# Nanobody substitutions against a Pseudomonadota ferredoxin

The target was ferredoxin from Pseudomonadota.

Target sequence: MAFIVGKECNGCKYTVCVDVCPVDAFHEAEKFLVINPDTCISCSVCAPECPVDAIYDEFDLPIKQISYLEINRNFSSLYPVISASKATMVFRK

Starting nanobody, numbered sequentially like the target: DVQLVESGGGLVQPGGSLRLSCAASGDTSSIIDMGWYRQAPGKQRELVATIFNSGSTYYADSVKGRFTISRDNAKNTVYLQMNSLRPEDTAVYYCNALVYTRGGFLEDYWGQGTLVTVSS

A model of the two together, with the target as the first chain:
């Protein structure tokens, strides 16, 4: 079981949740964050820290966001770990 | 950008079959997954099926065992085989692609829709 960053994080990087992850499971893409499901220990402490409520237990992920299971795994392999919070960035199309 | 063109809709009797096609063109290498949604009159658009780049599939409970999503990578085309059709399957069916854009966003692209009518 792992936690998943959903579509609500798309276009913003509120990285406060990164500081509470005991295993550094977060990875930083260009305009959003993802969680490496193989690193995640399912401690749940990151979910309430997300200001846009984007972090889900994988079994609670909305069905319309089913793509985010593979997005979190694949983007974690492509993008670097983020181990400490940074200044918040919000992007708009 | 990605363009999606659906085809294969029509009128069919209950218990019949149809096969929908969705051809993708443009920046297709940026597609994360493709799928089908449907919208019946007076209802919200709902997910029918998704096929991921990995080849894994997902189906709504209402269509499991009756519908099959598949992909032809050489043609950038996704198919929805619809069997054992029921009147409640009547809807406009929309092809969807989730795309990772050059701007770094994840965006949904949609076709214009193809009408499926299941009626005796």
């Amino acid at each position: 079981m792992a936690f998943i960053v959903g579509k609500e994080c798309n276009g913003c990087k509120y990285t406060v949740c990164v500081d509470v992850c005991p295993v550094d499971a977060f990875h930083e893409a260009e305009k959003f964050l993802v969680i490496n499901p193989d690193t995640c220990i399912s401690c749940s402490v990151c979910a309430p820290e997300c200001p846009v409520d984007a972090i889900y237990d994988e079994f609670d992920l909305p069905i319309k966001q089913i793509s985010y299971l593979e997005i979190n795994r694949n983007f974690s392999s492509l993008y670097p770990v983020i181990s400490a919070s940074k200044a918040t960035m919000v992007f708009r199309k | 950008d990605v363009q999606l063109v659906e085809s294969g809709g029509g009128l069919v009797q209950p218990g019949g079959s149809l096969r929908l096609s969705c051809a993708a063109s443009g920046d297709t290498s940026s597609i994360i997954d493709m799928g089908w949604y449907r919208q019946a009159p007076g209802k919200q658009r709902e997910l029918v099926a998704t096929i991921f780049n990995s080849g894994s599939t997902y189906y709504a409970d209402s269509v499991k065992g009756r519908f099959t999503i598949s992909r032809d990578n050489a043609k950038n085309t996704v198919y929805l085989q619809m069997n054992s059709l029921r009147p409640e399957d009547t809807a406009v069916y929309y092809c969807n692609a989730l795309v990772y854009t050059r701007g770094g966003f994840l965006e949904d692209y949609w076709g214009q829709g193809t009408l499926v009518t299941v009626s005796s």

All structures and binding outcomes here came from computational prediction, not measurement.

## Step 1. Y58->G

In the starting design, the first reference, CDR2 residue Y58 rested against target I63 and I66. The verdict on Y58->G was a predicted loss. No reliable pose emerged, and removing the ring probably left these hydrophobic side chains without a partner.

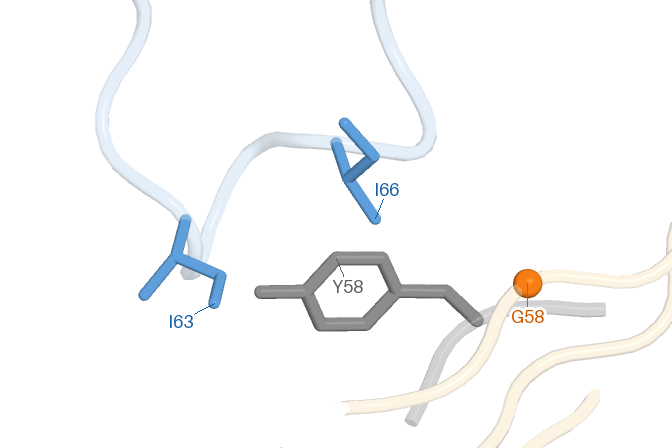
Y58->G near target I63 and I66, with the old side chain gray, the new one orange and target residues blue. Only one of the repeated predictions is pictured each time, with dashes for its possible hydrogen bonds; the text goes by what most predictions agree on, which may be fewer bonds.

## Step 2. G104->P and L106->Y

In CDR3, G104 grazed target E30, K31 and F32, while L106 packed against target F32, Y68 and I71 and made a backbone hydrogen bond to N10. With both substitutions, predicted binding declined sharply. The binder could not be placed confidently. Proline's rigidity or tyrosine's bulk could have been responsible.

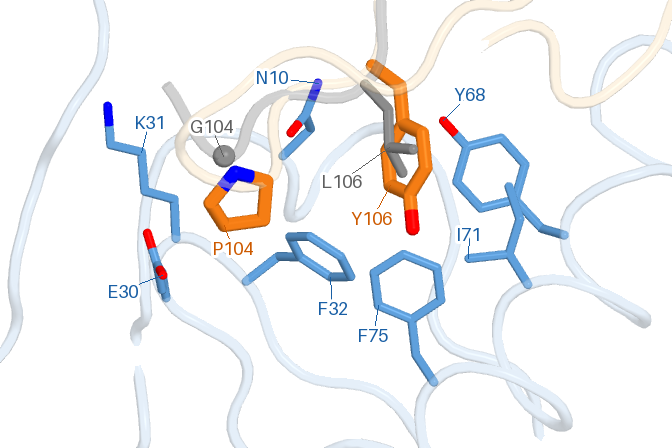
G104->P and L106->Y amid target N10, E30, K31, F32, Y68 and I71.

## Step 3. G104->Y

Binder G104 had no side chain to offer nearby target E30, K31 and F32. The binder bearing G104->Y was predicted to outperform the reference, and replaced it. The ring lay against target E30 and K31, probably covering the nonpolar stems of these charged residues.

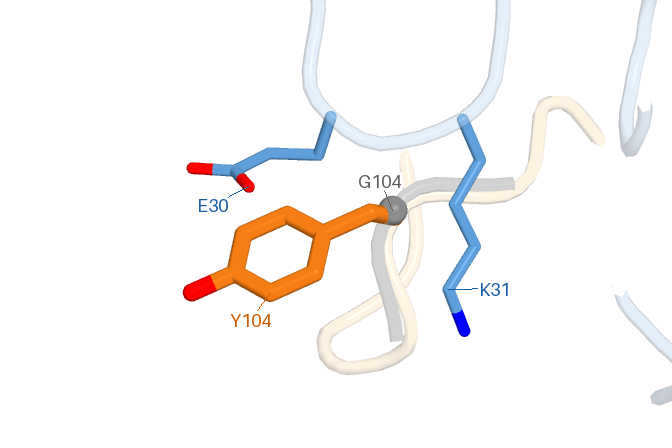
G104->Y beside target E30 and K31.

## Step 4. F52->L

CDR2 residue F52 contacted target I66, S67 and E70. F52->L was judged a predicted gain and carried forward. Leucine kept target S67 and E70 but not I66, and binder Y58 lost target I63. The smaller side chain may have fitted this helix better, although the contacts alone did not explain the gain.

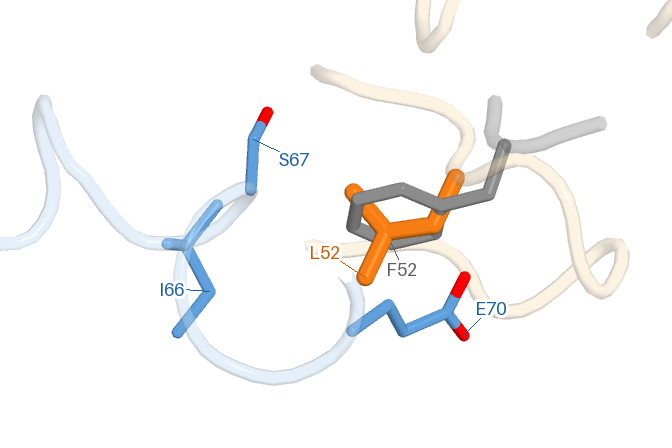
F52->L beside target I66, S67 and E70.

## Step 5. G103->D and E107->D

In CDR3, G103 made a backbone hydrogen bond to target K31, and E107 leaned on target K93. When both became aspartate, predicted binding improved, giving a new reference. D103 kept the backbone bond, and D107 formed a salt bridge with target R92. Added negative charge may have suited these basic surroundings, but neither substitution was tested alone.

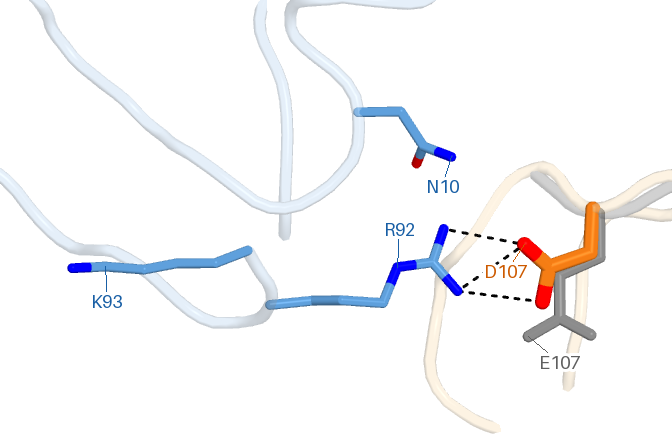
E107->D near target N10, R92 and K93.

## Step 6. Y104->M

Binder Y104 covered target E30 and K31. The Y104->M variant underperformed the reference in the prediction. Methionine retained only target E30, suggesting that a broad ring spanned the pair better than a flexible chain.

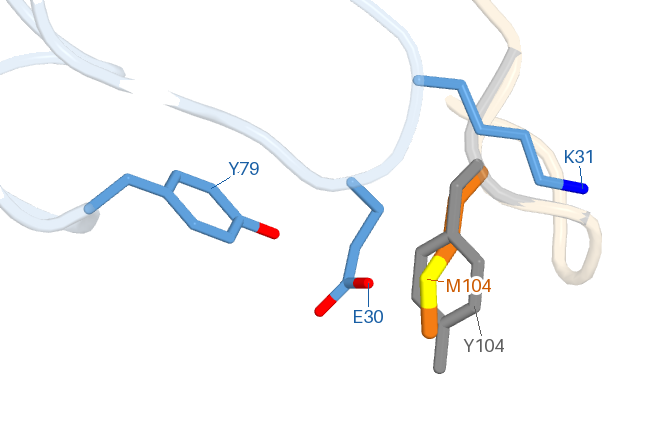
Y104->M near target E30, K31 and Y79.

## Step 7. L106->H

Binder L106 sat among target F32, Y68 and I71, its backbone bonded to N10. The verdict on L106->H was a large predicted loss. Histidine kept the backbone bond, packed against target N10 and F32 and hydrogen-bonded to Y68, but lost I71. The new bond apparently could not compensate for a polar ring in a hydrophobic site.

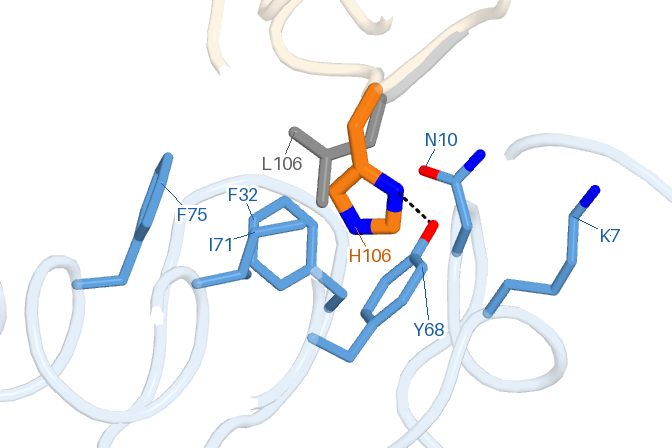
L106->H amid target N10, F32, Y68 and I71.

## Step 8. D107->T

Binder D107 was paired with target R92. With D107->T, predicted binding held steady, and the reference stayed. Threonine made no lasting target contact, so the salt bridge probably contributed little.

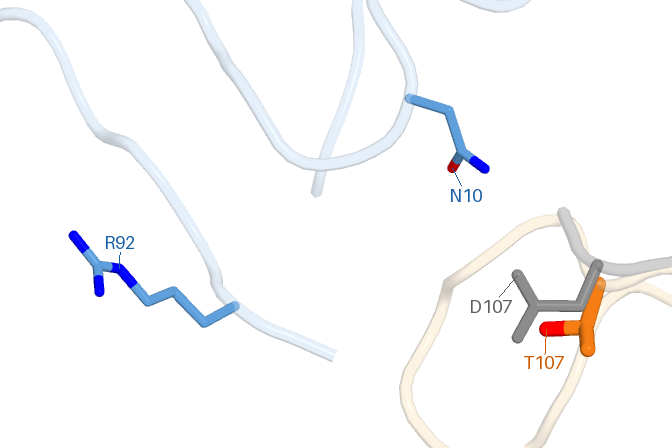
D107->T near target N10 and R92.

## Step 9. Y100->N

CDR3 residue Y100 packed against target F32 and F75 and hydrogen-bonded to Y79. The binder bearing Y100->N was predicted to fall far short of the reference. Asparagine only brushed target F75, and binder Y104 lost target K31. The tyrosine seemed both to fill an aromatic patch and to support the surrounding loop.

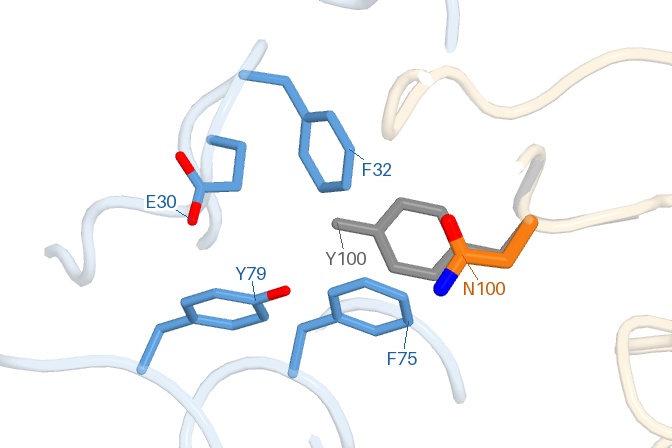
Y100->N near target F32, F75 and Y79.

## Step 10. L106->M

Binder L106 engaged target F32, Y68 and I71 through its side chain and N10 through its backbone. L106->M was judged a predicted loss. Methionine kept the backbone bond but exchanged target Y68 for F75, while binder F105 lost target R92. The decline was milder than with histidine, suggesting that hydrophobicity helped but leucine's branched shape mattered too.

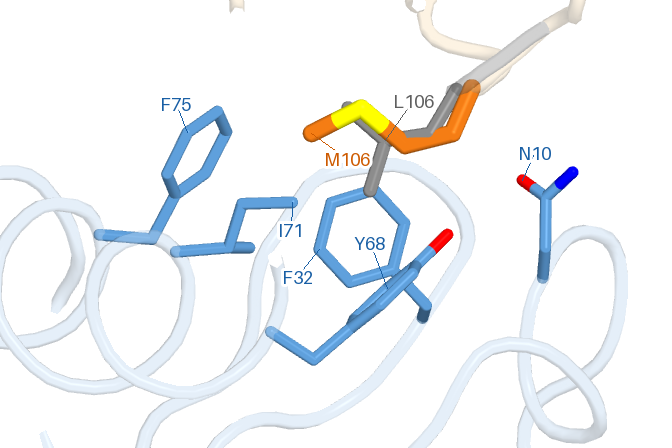
L106->M amid target F32, Y68, I71 and F75.

## Step 11. L52->F and Y104->G

Binder L52 touched target S67 and E70, and binder Y104 touched target E30 and K31. When both reverted to their starting residues, predicted binding declined. F52 regained target I66 and binder Y58 regained target I63, but binder S54 lost a backbone hydrogen bond to target E70, and G104 made only glancing contact. The result agreed with steps 3 and 4 without apportioning the loss.

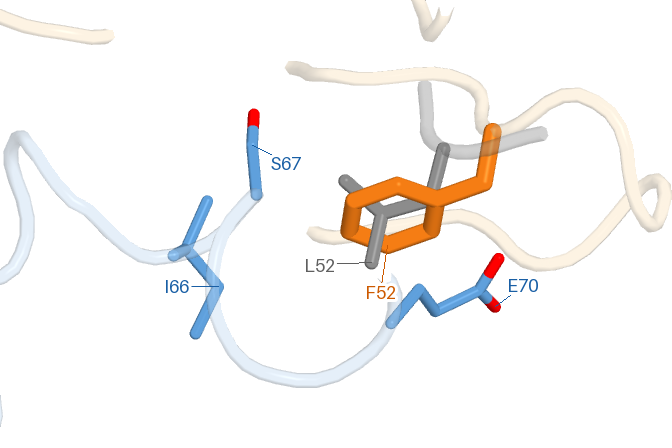
L52->F beside target I66, S67 and E70.

## Step 12. Y100->S

Binder Y100 joined target F32, F75 and Y79. The Y100->S variant was predicted to underperform the reference. Serine held no stable contact, and binder Y104 again lost target K31. A short polar residue apparently could not replace the ring, though the contacts did not explain why serine cost less than asparagine.

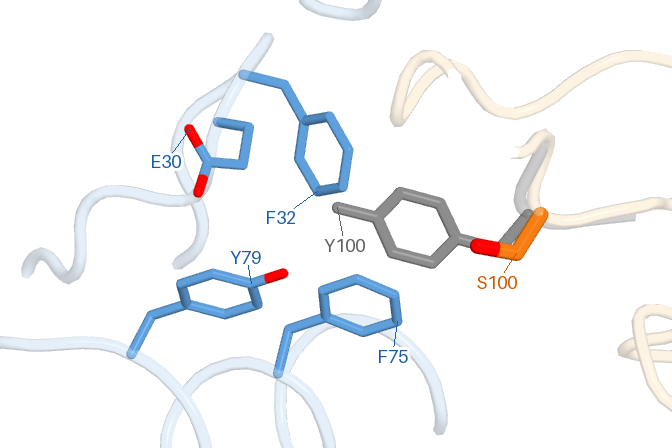
Y100->S near target F32, F75 and Y79.

## Step 13. Y104->W and F105->H

Binder Y104 lay on target E30 and K31, and its neighbor F105 on target G11, K31, F91 and R92. The verdict on the pair was a large predicted loss. Tryptophan preserved both contacts. Histidine hydrogen-bonded to target K31 and packed against K31 and K93, but gave up G11, F91 and R92. That made position 105 the likelier cause, although tryptophan's effect was not isolated.

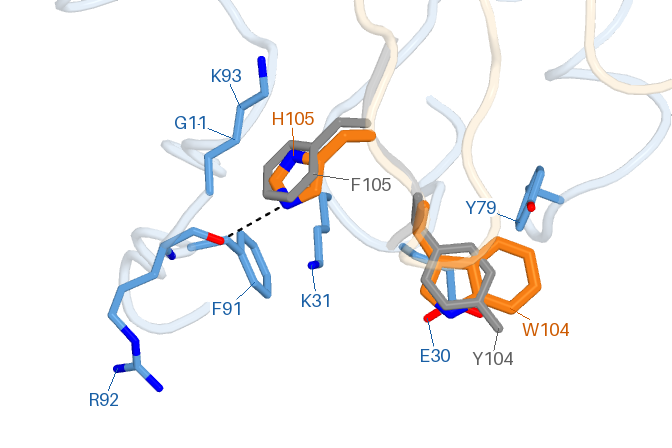
Y104->W and F105->H near target G11, E30, K31, F91, R92 and K93.

## Step 14. L52->F

Binder L52 rested on target S67 and E70. With L52->F alone, predicted binding declined. As in step 11, contacts with target I63 and I66 returned while binder S54 lost its backbone bond to target E70. The larger ring may have held CDR2 in a poorer position for that bond.

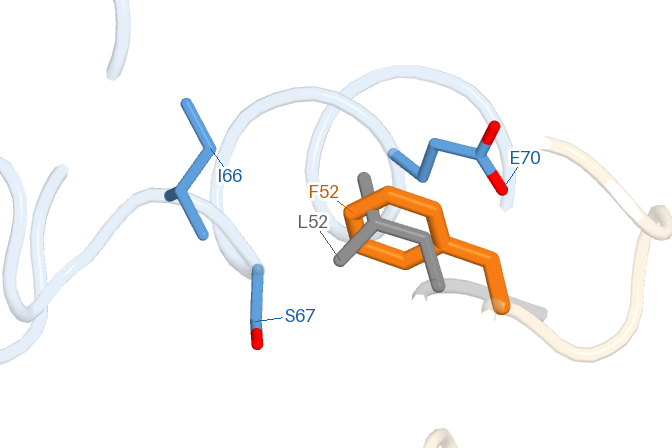
L52->F against target I66, S67 and E70.

## Step 15. N53->Y and L106->R

CDR2 residue N53 made a backbone hydrogen bond to target E70, and binder L106 occupied the site at target F32, Y68 and I71. The binder bearing both substitutions was predicted to underperform the reference. Y53 scarcely reached target E70, R106 made no persistent contact, and the pose shifted. The backbone bond to target K31 passed from binder D103 to R102, leaving D103 near the like-charged target E30. Arginine probably suited the hydrophobic site poorly, but either substitution could have contributed.

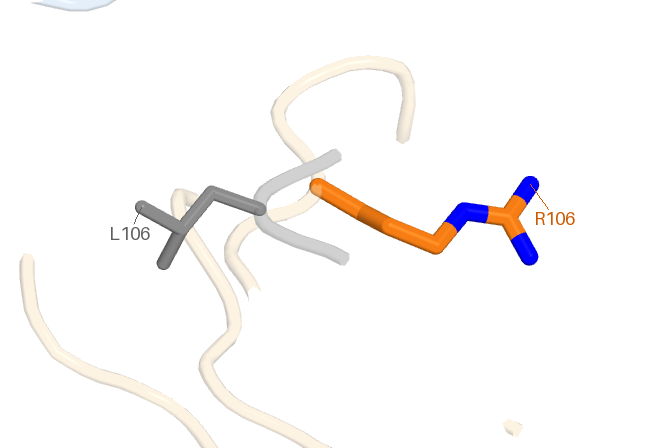
L106->R, with the old binder overlaid on the new pose and no target residue close enough to draw.

## Step 16. I32->N and D33->S

In CDR1, I32 packed against target I71, and D33 hydrogen-bonded to target S67. The pair was judged a predicted gain and became the reference. Both contacts survived, while binder T50 gained target I66 and binder L98 gained target Y68 and I71. The substitutions may have let the binder settle closer to the helix, though their separate effects were unknown.

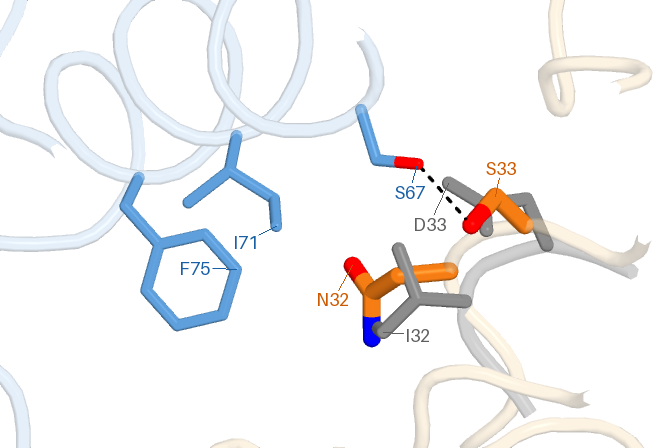
I32->N and D33->S near target S67, I71 and F75.

## Step 17. F105->V

Binder F105 spanned target G11, K31, F91 and R92. When F105->V was introduced, predicted binding declined. Valine reached only target K31, binder L98 lost target I71, and binder D108 lost its salt bridge to target K7. Together with step 13, this suggested a need for a large nonpolar ring.

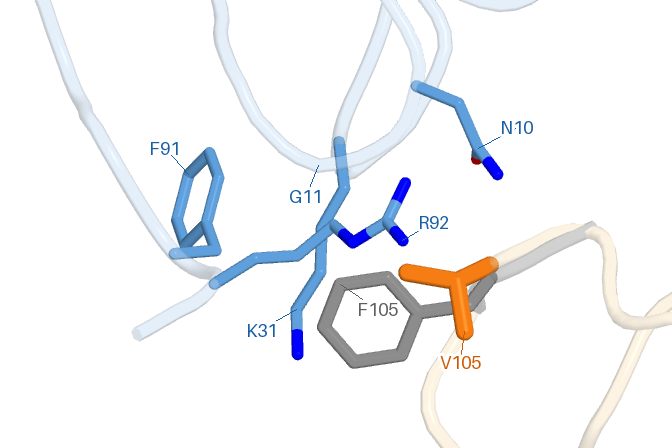
F105->V near target G11, K31, F91 and R92.

## Step 18. Y58->F and D107->Y

Binder Y58 touched target I66, and binder D107 was paired with target R92. The double variant underperformed the reference in the prediction. F58 kept its contact, while Y107 packed against and hydrogen-bonded to target K93, and binder F105 moved from target R92 to K93. Since step 8 had shown little cost in losing the salt bridge, tyrosine's bulk at 107 or the missing hydroxyl at 58 seemed likelier explanations.

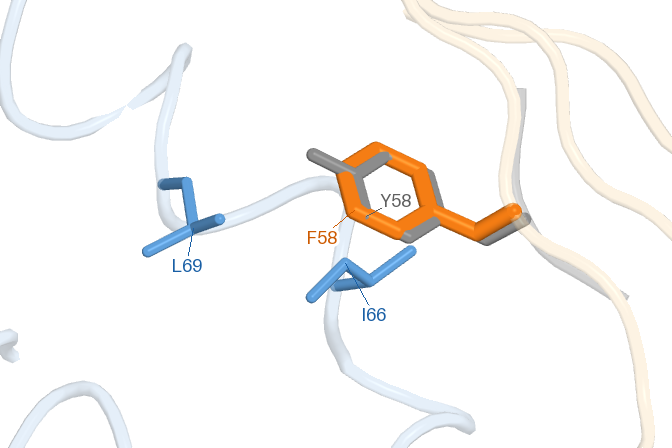
Y58->F near target I66 and L69.

## Step 19. S54->N

CDR2 residue S54 hydrogen-bonded to target E70 through both backbone and side chain. The predicted verdict on S54->N was neutral, and serine stayed. Asparagine kept the backbone bond and replaced the other with packing, while binder L52 lost a contact it had regained with target I66. The side-chain bond appeared replaceable.

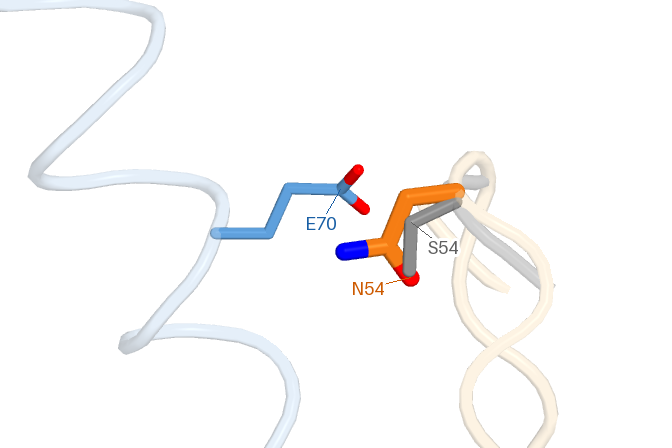
S54->N beside target E70.

## The best design and what the target favored

The best design came from step 16 and carried I32->N, D33->S, F52->L, G103->D, G104->Y and E107->D. It was predicted to bind far better than the start, with a confidently modelled interface.

Final sequence: DVQLVESGGGLVQPGGSLRLSCAASGDTSSINSMGWYRQAPGKQRELVATILNSGSTYYADSVKGRFTISRDNAKNTVYLQMNSLRPEDTAVYYCNALVYTRDYFLDDYWGQGTLVTVSS

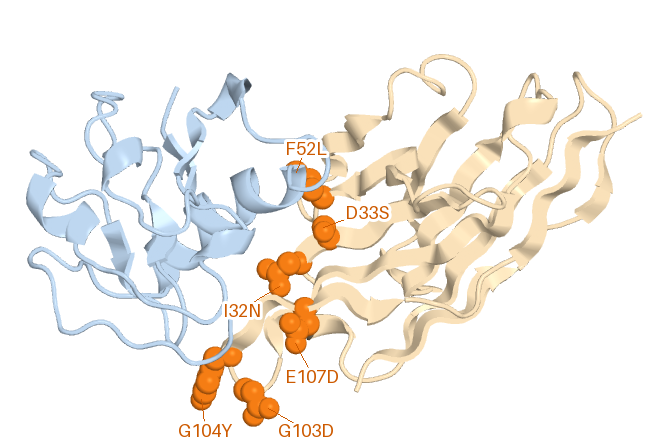
The final complex, with the target pale blue, the binder pale orange and side chains that differ from the start as orange spheres.

The predictions favored shape-matched aromatic and hydrophobic side chains in CDR3. Binder Y100 met target F32, F75 and Y79, binder Y104 covered target E30 and K31, and binder F105 spanned target G11, K31, F91 and R92. Binder L106 fitted target F32, Y68 and I71 better than any alternative tried. Acidic binder residues 107 and 108 paired with target R92 and K7, although the former bridge seemed dispensable.

Along the target helix from I66 to I71, the predictions favored leucine at binder position 52, tyrosine over glycine at 58, and N32 with S33 as a pair, while 54 accepted serine or asparagine. They argued against small polar residues at 100, glycine or methionine at 104, a smaller side chain at 105, a polar one at 106 and phenylalanine at 52. New hydrogen bonds did not rescue variants that gave up hydrophobic packing in CDR3.